The starting design is a 68-residue helical minibinder, modelled against an N-acetyltransferase domain-containing protein with its fourth helix and C-terminal tail lying along the target's surface.

Target sequence: MSAPVTVRIAEDPADREACFAIRKEVFVAEQGVPQDIEYDAYDAVAVHVLAVREDGEPLGTGRLLFGEVAAAKTGGDASVGSLGRLAVAGAARGLGIGVALVRAIEEAARAHGLTAVDLHAQTQALGFYERLGYVAYGPEFLDAGIPHRSMRRVL

Starting binder sequence: SREEREVEEIVEILTRLRERGENLGALTPEQLRLIYRNRGNVEEIRRRLRERGFSDEEIDEIFFYLFQ

In silico complex, binder last:
Amino acid sequence: MSAPVTVRIAEDPADREACFAIRKEVFVAEQGVPQDIEYDAYDAVAVHVLAVREDGEPLGTGRLLFGEVAAAKTGGDASVGSLGRLAVAGAARGLGIGVALVRAIEEAARAHGLTAVDLHAQTQALGFYERLGYVAYGPEFLDAGIPHRSMRRVL
Amino acid sequence: SREEREVEEIVEILTRLRERGENLGALTPEQLRLIYRNRGNVEEIRRRLRERGFSDEEIDEIFFYLFQ
């Protein structure tokens, strides 16, 4: 049996650093996002979650934006949270960590009084979110030249 | 064509990982670049993976991790 996984809110500096290290591995090293744009100003005010294995190994992260910051990404509705920066370390893929991260973000959204969670999915990944209860809406759009759809789950 | 060869190579890589019980962390940087370069061909990749016996759930999880 694989070691159990927990997901917690990343509140201390070590947990925050672990979140950013996973994002760097996935988005910068693997996907080629320039390091200086992968971090953004929203990181300072976001809720970050960290998935860890029982032995302490960081496995994955996700980010929730809420309030006025999130409204810019969700069509002006401050009651809707914005999920982003969802990343799973390469060695942890295929173990259900992505699902655990999304569910943890949804719980954080409920704790902040939000009524739904929004995200922008690459069109290749819609099926994953559809299985989790997200519904695509609006037109396809490009972000950094890559086709995306907006998706939302009512909590 | 080059696209057809690359799609077939991707399907073979993923099939071998599944057969060996390995997770996607076993993909090399070169294999990840090949897969990412072919992100416009994912419906064909999905179709061929189904032909190899992958469930839609398996494919959705793979694509989530590869194209997040």

On that fourth helix, the binder's Phe64 sits among the target's Leu86, Gly98, Phe128 and Tyr129, while its neighbour Tyr65 rests against target Val88, Arg93 and Gly94. Binder Asp60 forms a salt bridge with target Arg131. The backbone of the tail hydrogen bonds to target Gln31 and Gln122, and a binder loop spanning Asn23 to Gly25 meets target Gly90, Ala91 and Arg93. Every structure and every change in binding described here is a computed prediction, not a measurement.

What is F64I+Y65Q predicted to do to the binding of this starting design?

Result: It greatly impairs predicted binding. Two aromatic rings on the fourth helix give way to a smaller branched side chain and a polar amide, and the binder can no longer be placed reliably on the target. Lost hydrophobic contact is a likely cause, though the two mutations cannot be judged separately. The starting design remains the current lead.

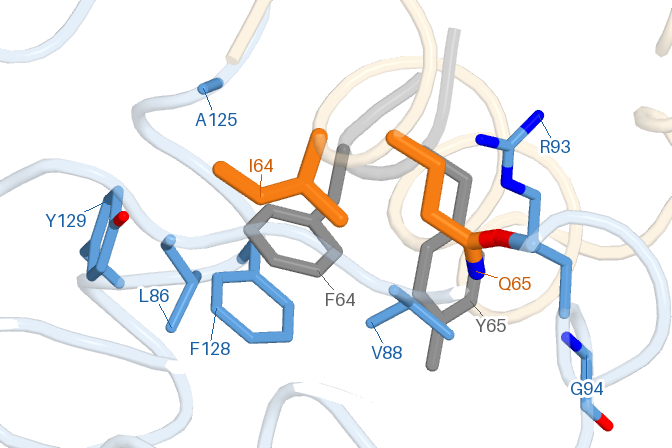
F64I and Y65Q near target residues including Leu86, Val88, Arg93 and Phe128, with old side chains in gray, new ones in orange and the target's residues in blue. These views use one predicted model apiece and draw its polar contacts as dashes; the text counts only contacts that most of the models share.

Put plainly, does N23Y+F67R help or harm binding?

Result: It is predicted to harm it badly. In the current lead, binder Asn23 hydrogen bonds to the backbone of target Ala91, and Phe67 in the binder's tail leans on target Gln124 while its backbone bonds to Gln122. With a bulky ring in the loop and a positive charge in the tail, no trustworthy complex emerges. Either mutation could be responsible, and neither is kept.

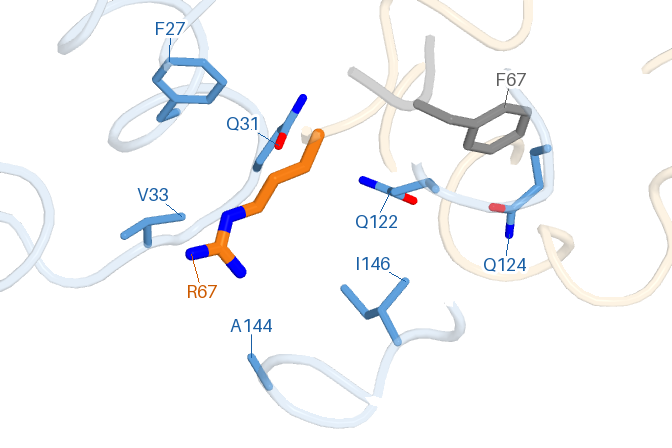
F67R, with the variant laid onto the earlier design's pose, near target Phe27, Gln31, Gln122 and Gln124.

Does R39Y+V42G reduce the binder's affinity for the target?

Result: No, it raises the predicted affinity. Arg39, in a binder loop, offers only a backbone hydrogen bond to target Gln124. Tyr39 keeps that bond, adds one to target Gln122, and lies against target Gln124, Ile146 and Pro147. Tyrosine seems well suited here, with a ring for the nonpolar patch and a hydroxyl for the polar groups beside it.

On the third helix, Gly42 gives up most of valine's contact with target Gln124, while binder Arg46 and Phe63 pick up contacts with that residue. The gain belongs to the pair of mutations, and both enter the current lead.

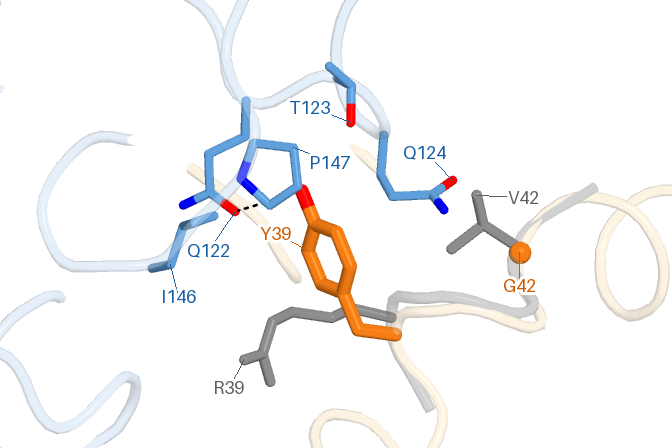
R39Y and V42G beside target Gln122, Thr123, Gln124, Ile146 and Pro147.

Would Y36Q+R46Y weaken or strengthen the binder's grip?

Result: It weakens the modelled grip. Tyr36, on the binder's second helix, touches target Glu30 and Gln31, whereas glutamine reaches only Gln31. On the third helix, Arg46 hydrogen bonds to the backbone of target Gln124, and its tyrosine replacement finds no lasting partner. Binder Tyr39 also loses its bond to target Gln122 and its packing against Gln124, so the damage may spread beyond the mutated sites. The current lead stands.

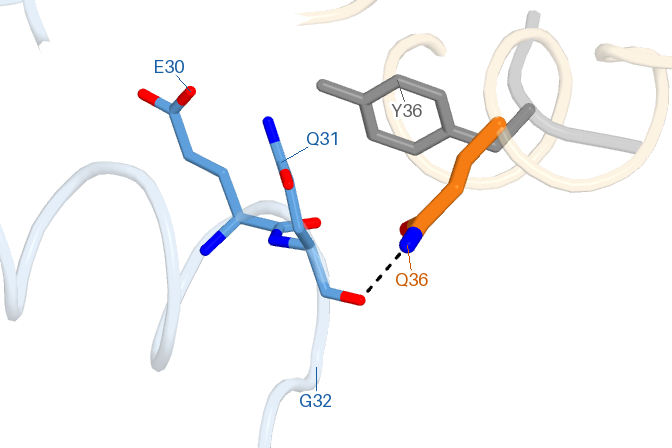
Y36Q next to target Glu30, Gln31 and Gly32.

What does L27P do to binding?

Result: It strengthens predicted binding. Binder Leu27 is a loop residue with no persistent target contact, and proline only grazes target Glu30 and Arg93. New hydrogen bonds appear elsewhere, linking binder Gly25 to target Arg93, binder Tyr36 to target Gln122, and binder Tyr65 to the backbone of target Gly94, at the cost of some packing by binder Tyr65 and Gln68. Proline restricts the backbone, so it may hold the loop in a useful shape. L27P joins the current lead.

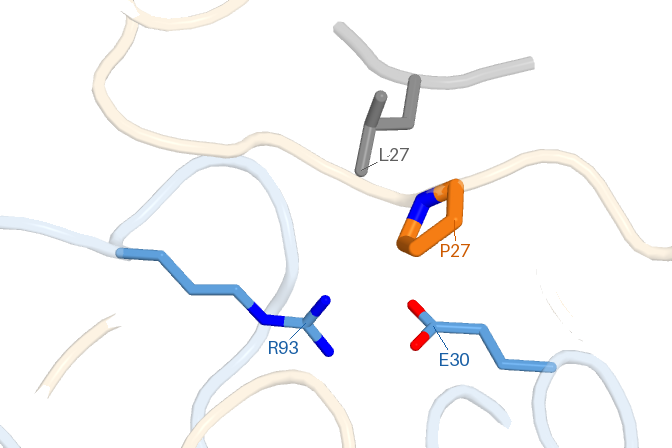
L27P with target Glu30 and Arg93.

Does G42S+F67M weaken or strengthen binding to the target?

Result: It weakens computed binding sharply. The local contacts do not explain this: Ser42 on the binder's third helix gains a hydrogen bond to target Gln124, and Met67 in the tail keeps phenylalanine's contacts with target Gln122 and Gln124. Further off, binder Tyr36 and Tyr39 lose their bonds to target Gln122, and binder Gly25 loses its bond to target Arg93. Those losses may outweigh the gains, which include a bond from binder Tyr39 to target Thr123. The pair is dropped.

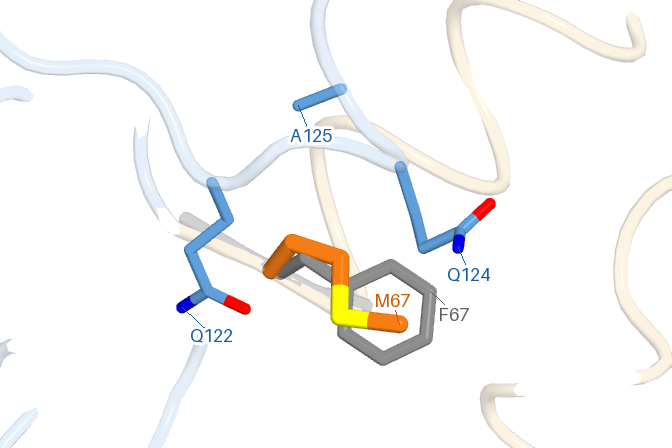
F67M beside target Gln122, Gln124 and Ala125.

How does F63H affect the binder's binding?

Result: It leaves predicted binding about unchanged. Phe63 on the binder's fourth helix rests on target Gln124, and histidine does the same. A little extra packing by binder Asp60, Phe64 and Gln68 brings no clear benefit. Either flat ring appears adequate against this polar side chain, and the current lead keeps its phenylalanine.

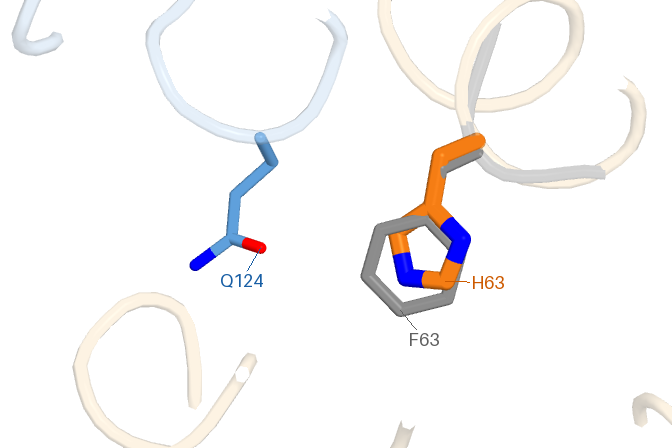
F63H next to target Gln124.

In plain terms, does D60W help or harm?

Result: It harms predicted binding severely. Asp60 on the binder's fourth helix touches target Gly127 and pairs its negative charge with target Arg131. Tryptophan still touches the arginine but loses both the salt bridge and the glycine contact. Binder Phe64 also slips off target Tyr129, and a new bond from binder Arg46 to target Gln124 does not compensate. Lost charge and added bulk probably both matter, and Asp60 stays.

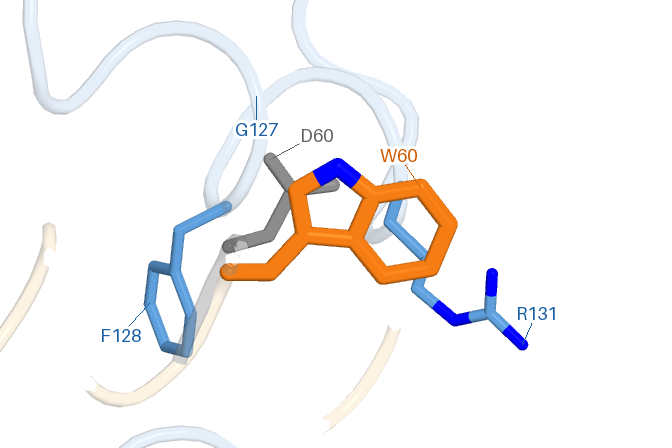
D60W with target Gly127, Phe128 and Arg131.

Does F64A reduce affinity for the target?

Result: Yes, it greatly reduces the expected affinity. The ring of binder Phe64 reaches target Leu86, Gly98, Phe128 and Tyr129, while alanine's methyl group reaches only Phe128. Next door, binder Tyr65 loses its bond to target Gly94. Because the mutation comes alone, it is good evidence that this largely hydrophobic pocket needs filling. The current lead retains Phe64.

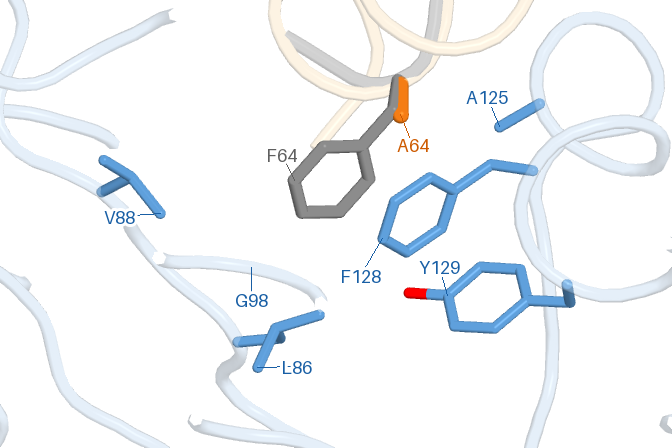
F64A among target residues including Leu86, Gly98, Phe128 and Tyr129.

Is the binder's grip weaker or stronger with Y39L+F64V?

Result: The predicted grip is far weaker. Leucine lacks the ring and hydroxyl that binder Tyr39 presents to the patch around target Gln122 and Ile146, and valine is much smaller than the phenylalanine in the pocket by target Phe128. Staying hydrophobic is apparently not enough for at least one of these sites, but the complex is too uncertain to show which. Neither mutation is carried forward.

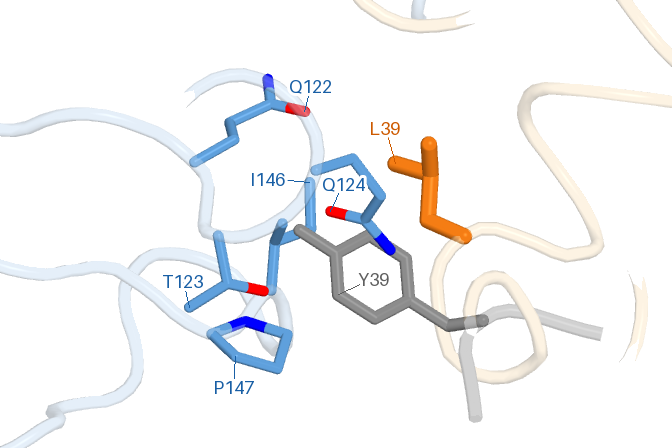
Y39L near target Gln122, Thr123, Gln124, Ile146 and Pro147.

What happens to binding with Y36H+D60L?

Result: Modelled binding weakens. In the current lead, binder Tyr36 hydrogen bonds to target Gln122 and touches Ile146, and the shorter histidine holds on to neither. Binder Leu60 preserves contact with target Gly127 and Arg131 but cannot form the salt bridge. Both losses plausibly contribute, despite an added bond from binder Arg46 to target Gln124. This design is set aside.

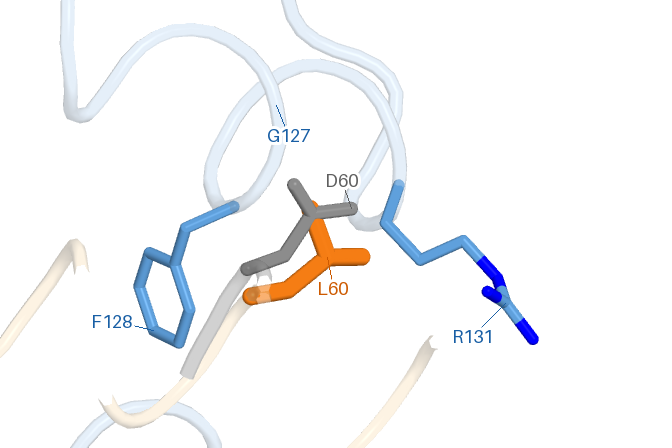
D60L beside target Gly127, Phe128 and Arg131.

Does Q68P weaken or strengthen binding?

Result: It strengthens it, as computed. The binder's terminal Gln68 touches target Val26 and hydrogen bonds to the backbone of target Val88. Proline instead nestles against target Phe27 and Gln31, and its backbone takes over the bond to target Gln122 from binder Phe67. Binder Tyr36 and Leu66 also gain hydrogen bonds to target Gln31. A compact, rigid ring may settle the tail while offering nonpolar surface to the target's phenylalanine. Q68P becomes part of the current lead.

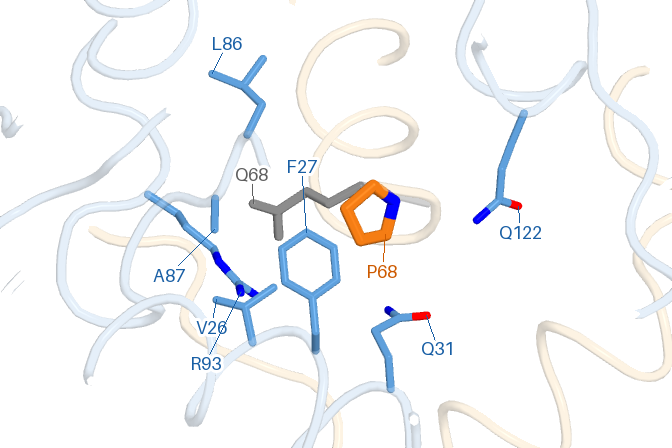
Q68P with target residues including Val26, Phe27, Gln31 and Gln122.

What effect does Y39R+P68Q have on binding?

Result: It strongly impairs predicted binding. Both positions return to their starting residues. Binder Arg39 keeps only a backbone bond to target Gln124, giving up tyrosine's broad contact, and binder Gln68 shifts away from target Phe27 and Gln31 toward Val26, Ala87 and Val88. The binder loop from Asn23 to Gly25 also loses contacts. This supports Tyr39 and Pro68 as a pair without dividing the credit, and both stay.

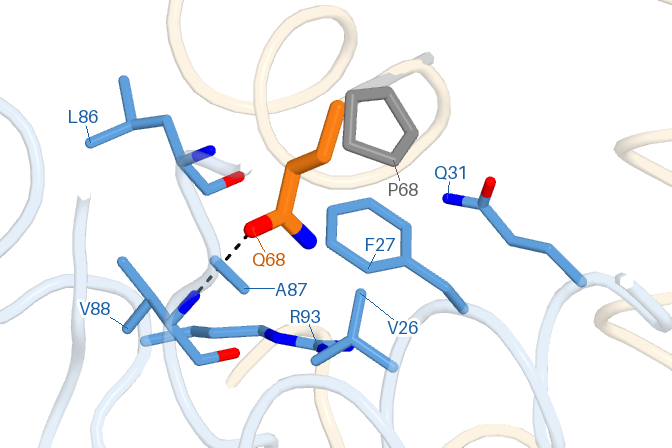
P68Q near target Val26, Phe27, Gln31, Ala87 and Val88.

Simply put, does G25T+D60G help or harm binding?

Result: It is predicted to do great harm. Binder Gly25 uses its backbone to hydrogen bond with target Gly90 and Arg93, a close approach that a branched threonine might obstruct. Glycine at binder position 60 removes the charge that pairs with target Arg131 and may loosen the helix. With no dependable bound arrangement to inspect, both explanations are tentative. The current lead is unchanged.

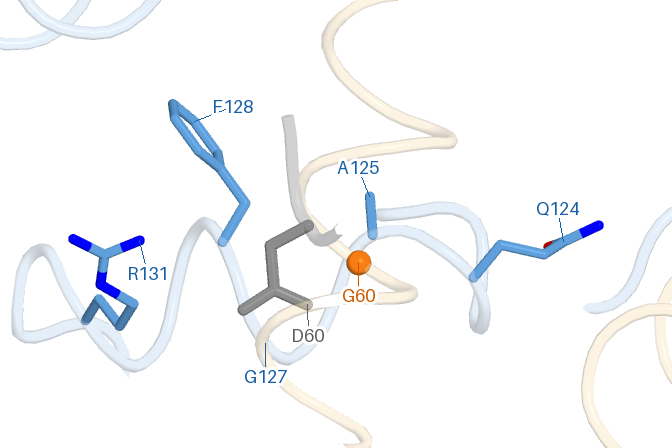
D60G near target Gln124, Ala125, Gly127, Phe128 and Arg131.

Does D56G+E57Q lower the binder's affinity?

Result: Yes, the computed affinity falls steeply. The contacts of these fourth-helix residues offer little explanation, since position 56 still skims target Arg131 and position 57 still rests against it. However, the pair removes two negative charges near that arginine and puts a flexible glycine in a helix, either of which could matter. The bonds from binder Gly25 to target Arg93 and from binder Tyr36 to target Gln122 also disappear. Both acidic residues are retained.

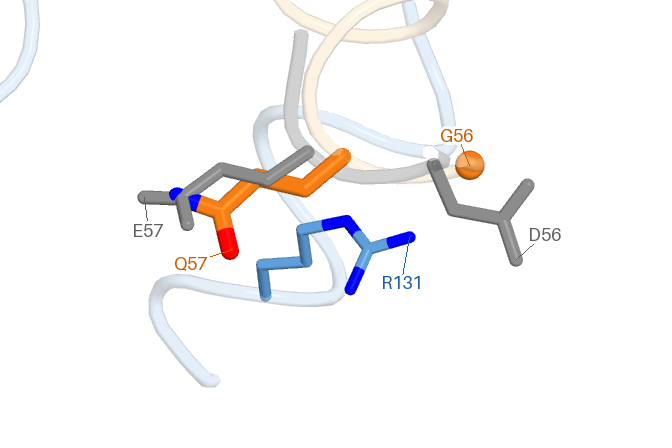
D56G and E57Q beside target Arg131.

Would F67K loosen or tighten the grip on the target?

Result: It loosens the predicted grip drastically. Phe67 in the binder's tail lies against target Gln122 and Gln124, and with lysine there the binder has no convincing placement. Although glutamines are polar, their flat amides and methylene groups can pack against a ring, and a flexible, charged chain is probably a poor substitute. Phe67 stays.

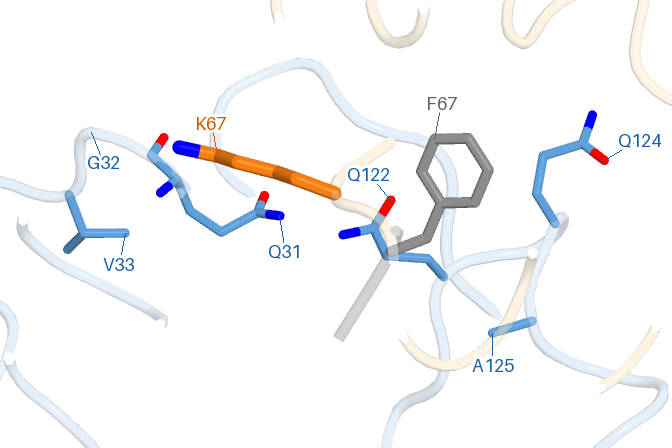
F67K, with the variant superimposed on the earlier design's pose, near target Gln31, Val33, Gln122 and Gln124.

What does R20N do to binding?

Result: Nothing notable, as predicted binding holds steady. Neither arginine nor asparagine at this position on the binder's first helix makes sustained contact with the target, which likely explains the indifference. The mutation is not adopted.

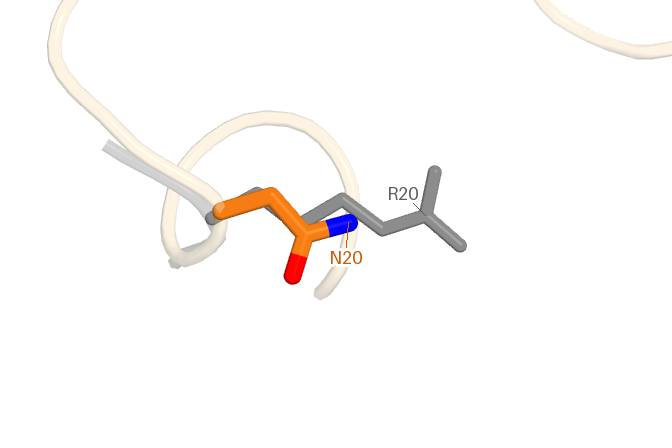
R20N on the binder, with no target residue close enough to be drawn.

The best design overall carries L27P+R39Y+V42G+Q68P. Its interface is modelled with confidence, and it is predicted to bind far better than the starting design.

Final binder sequence: SREEREVEEIVEILTRLRERGENLGAPTPEQLRLIYRNYGNGEEIRRRLRERGFSDEEIDEIFFYLFP

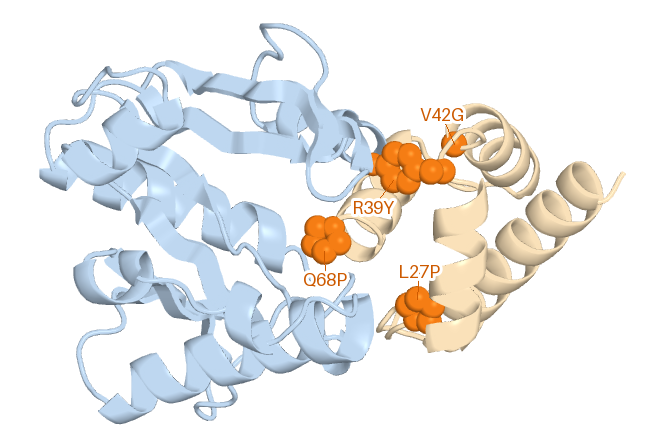
The whole final complex, with the target in pale blue, the binder in pale orange and the side chains that differ from the start as orange spheres.

For this target, the predictions favor a large aromatic residue at binder position 64, filling the pocket lined by target Leu86, Gly98, Phe128 and Tyr129, with binder Tyr65 alongside, though that tyrosine is never tested alone. They favor aspartate at binder position 60 to pair with target Arg131, and keeping the nearby acidic pair at 56 and 57. Around target Gln122, Gln124 and Ile146, they favor rings: phenylalanine at binder position 67 and, judging from paired mutations, hydrogen-bonding tyrosines at 36 and 39. Proline suits binder positions 27 and 68, perhaps by steadying the loop and tail that bond to the target through their backbones.

The changes to avoid in the binder, on these predictions, are shrinking Phe64, replacing Asp60 with a neutral or bulky residue, and putting a positive charge at position 67. Replacing Asn23, Gly25, Gly42 or Arg46 also calls for caution, although each is lost only alongside another mutation. Histidine at 63 and asparagine at 20 are tolerated but bring no predicted gain.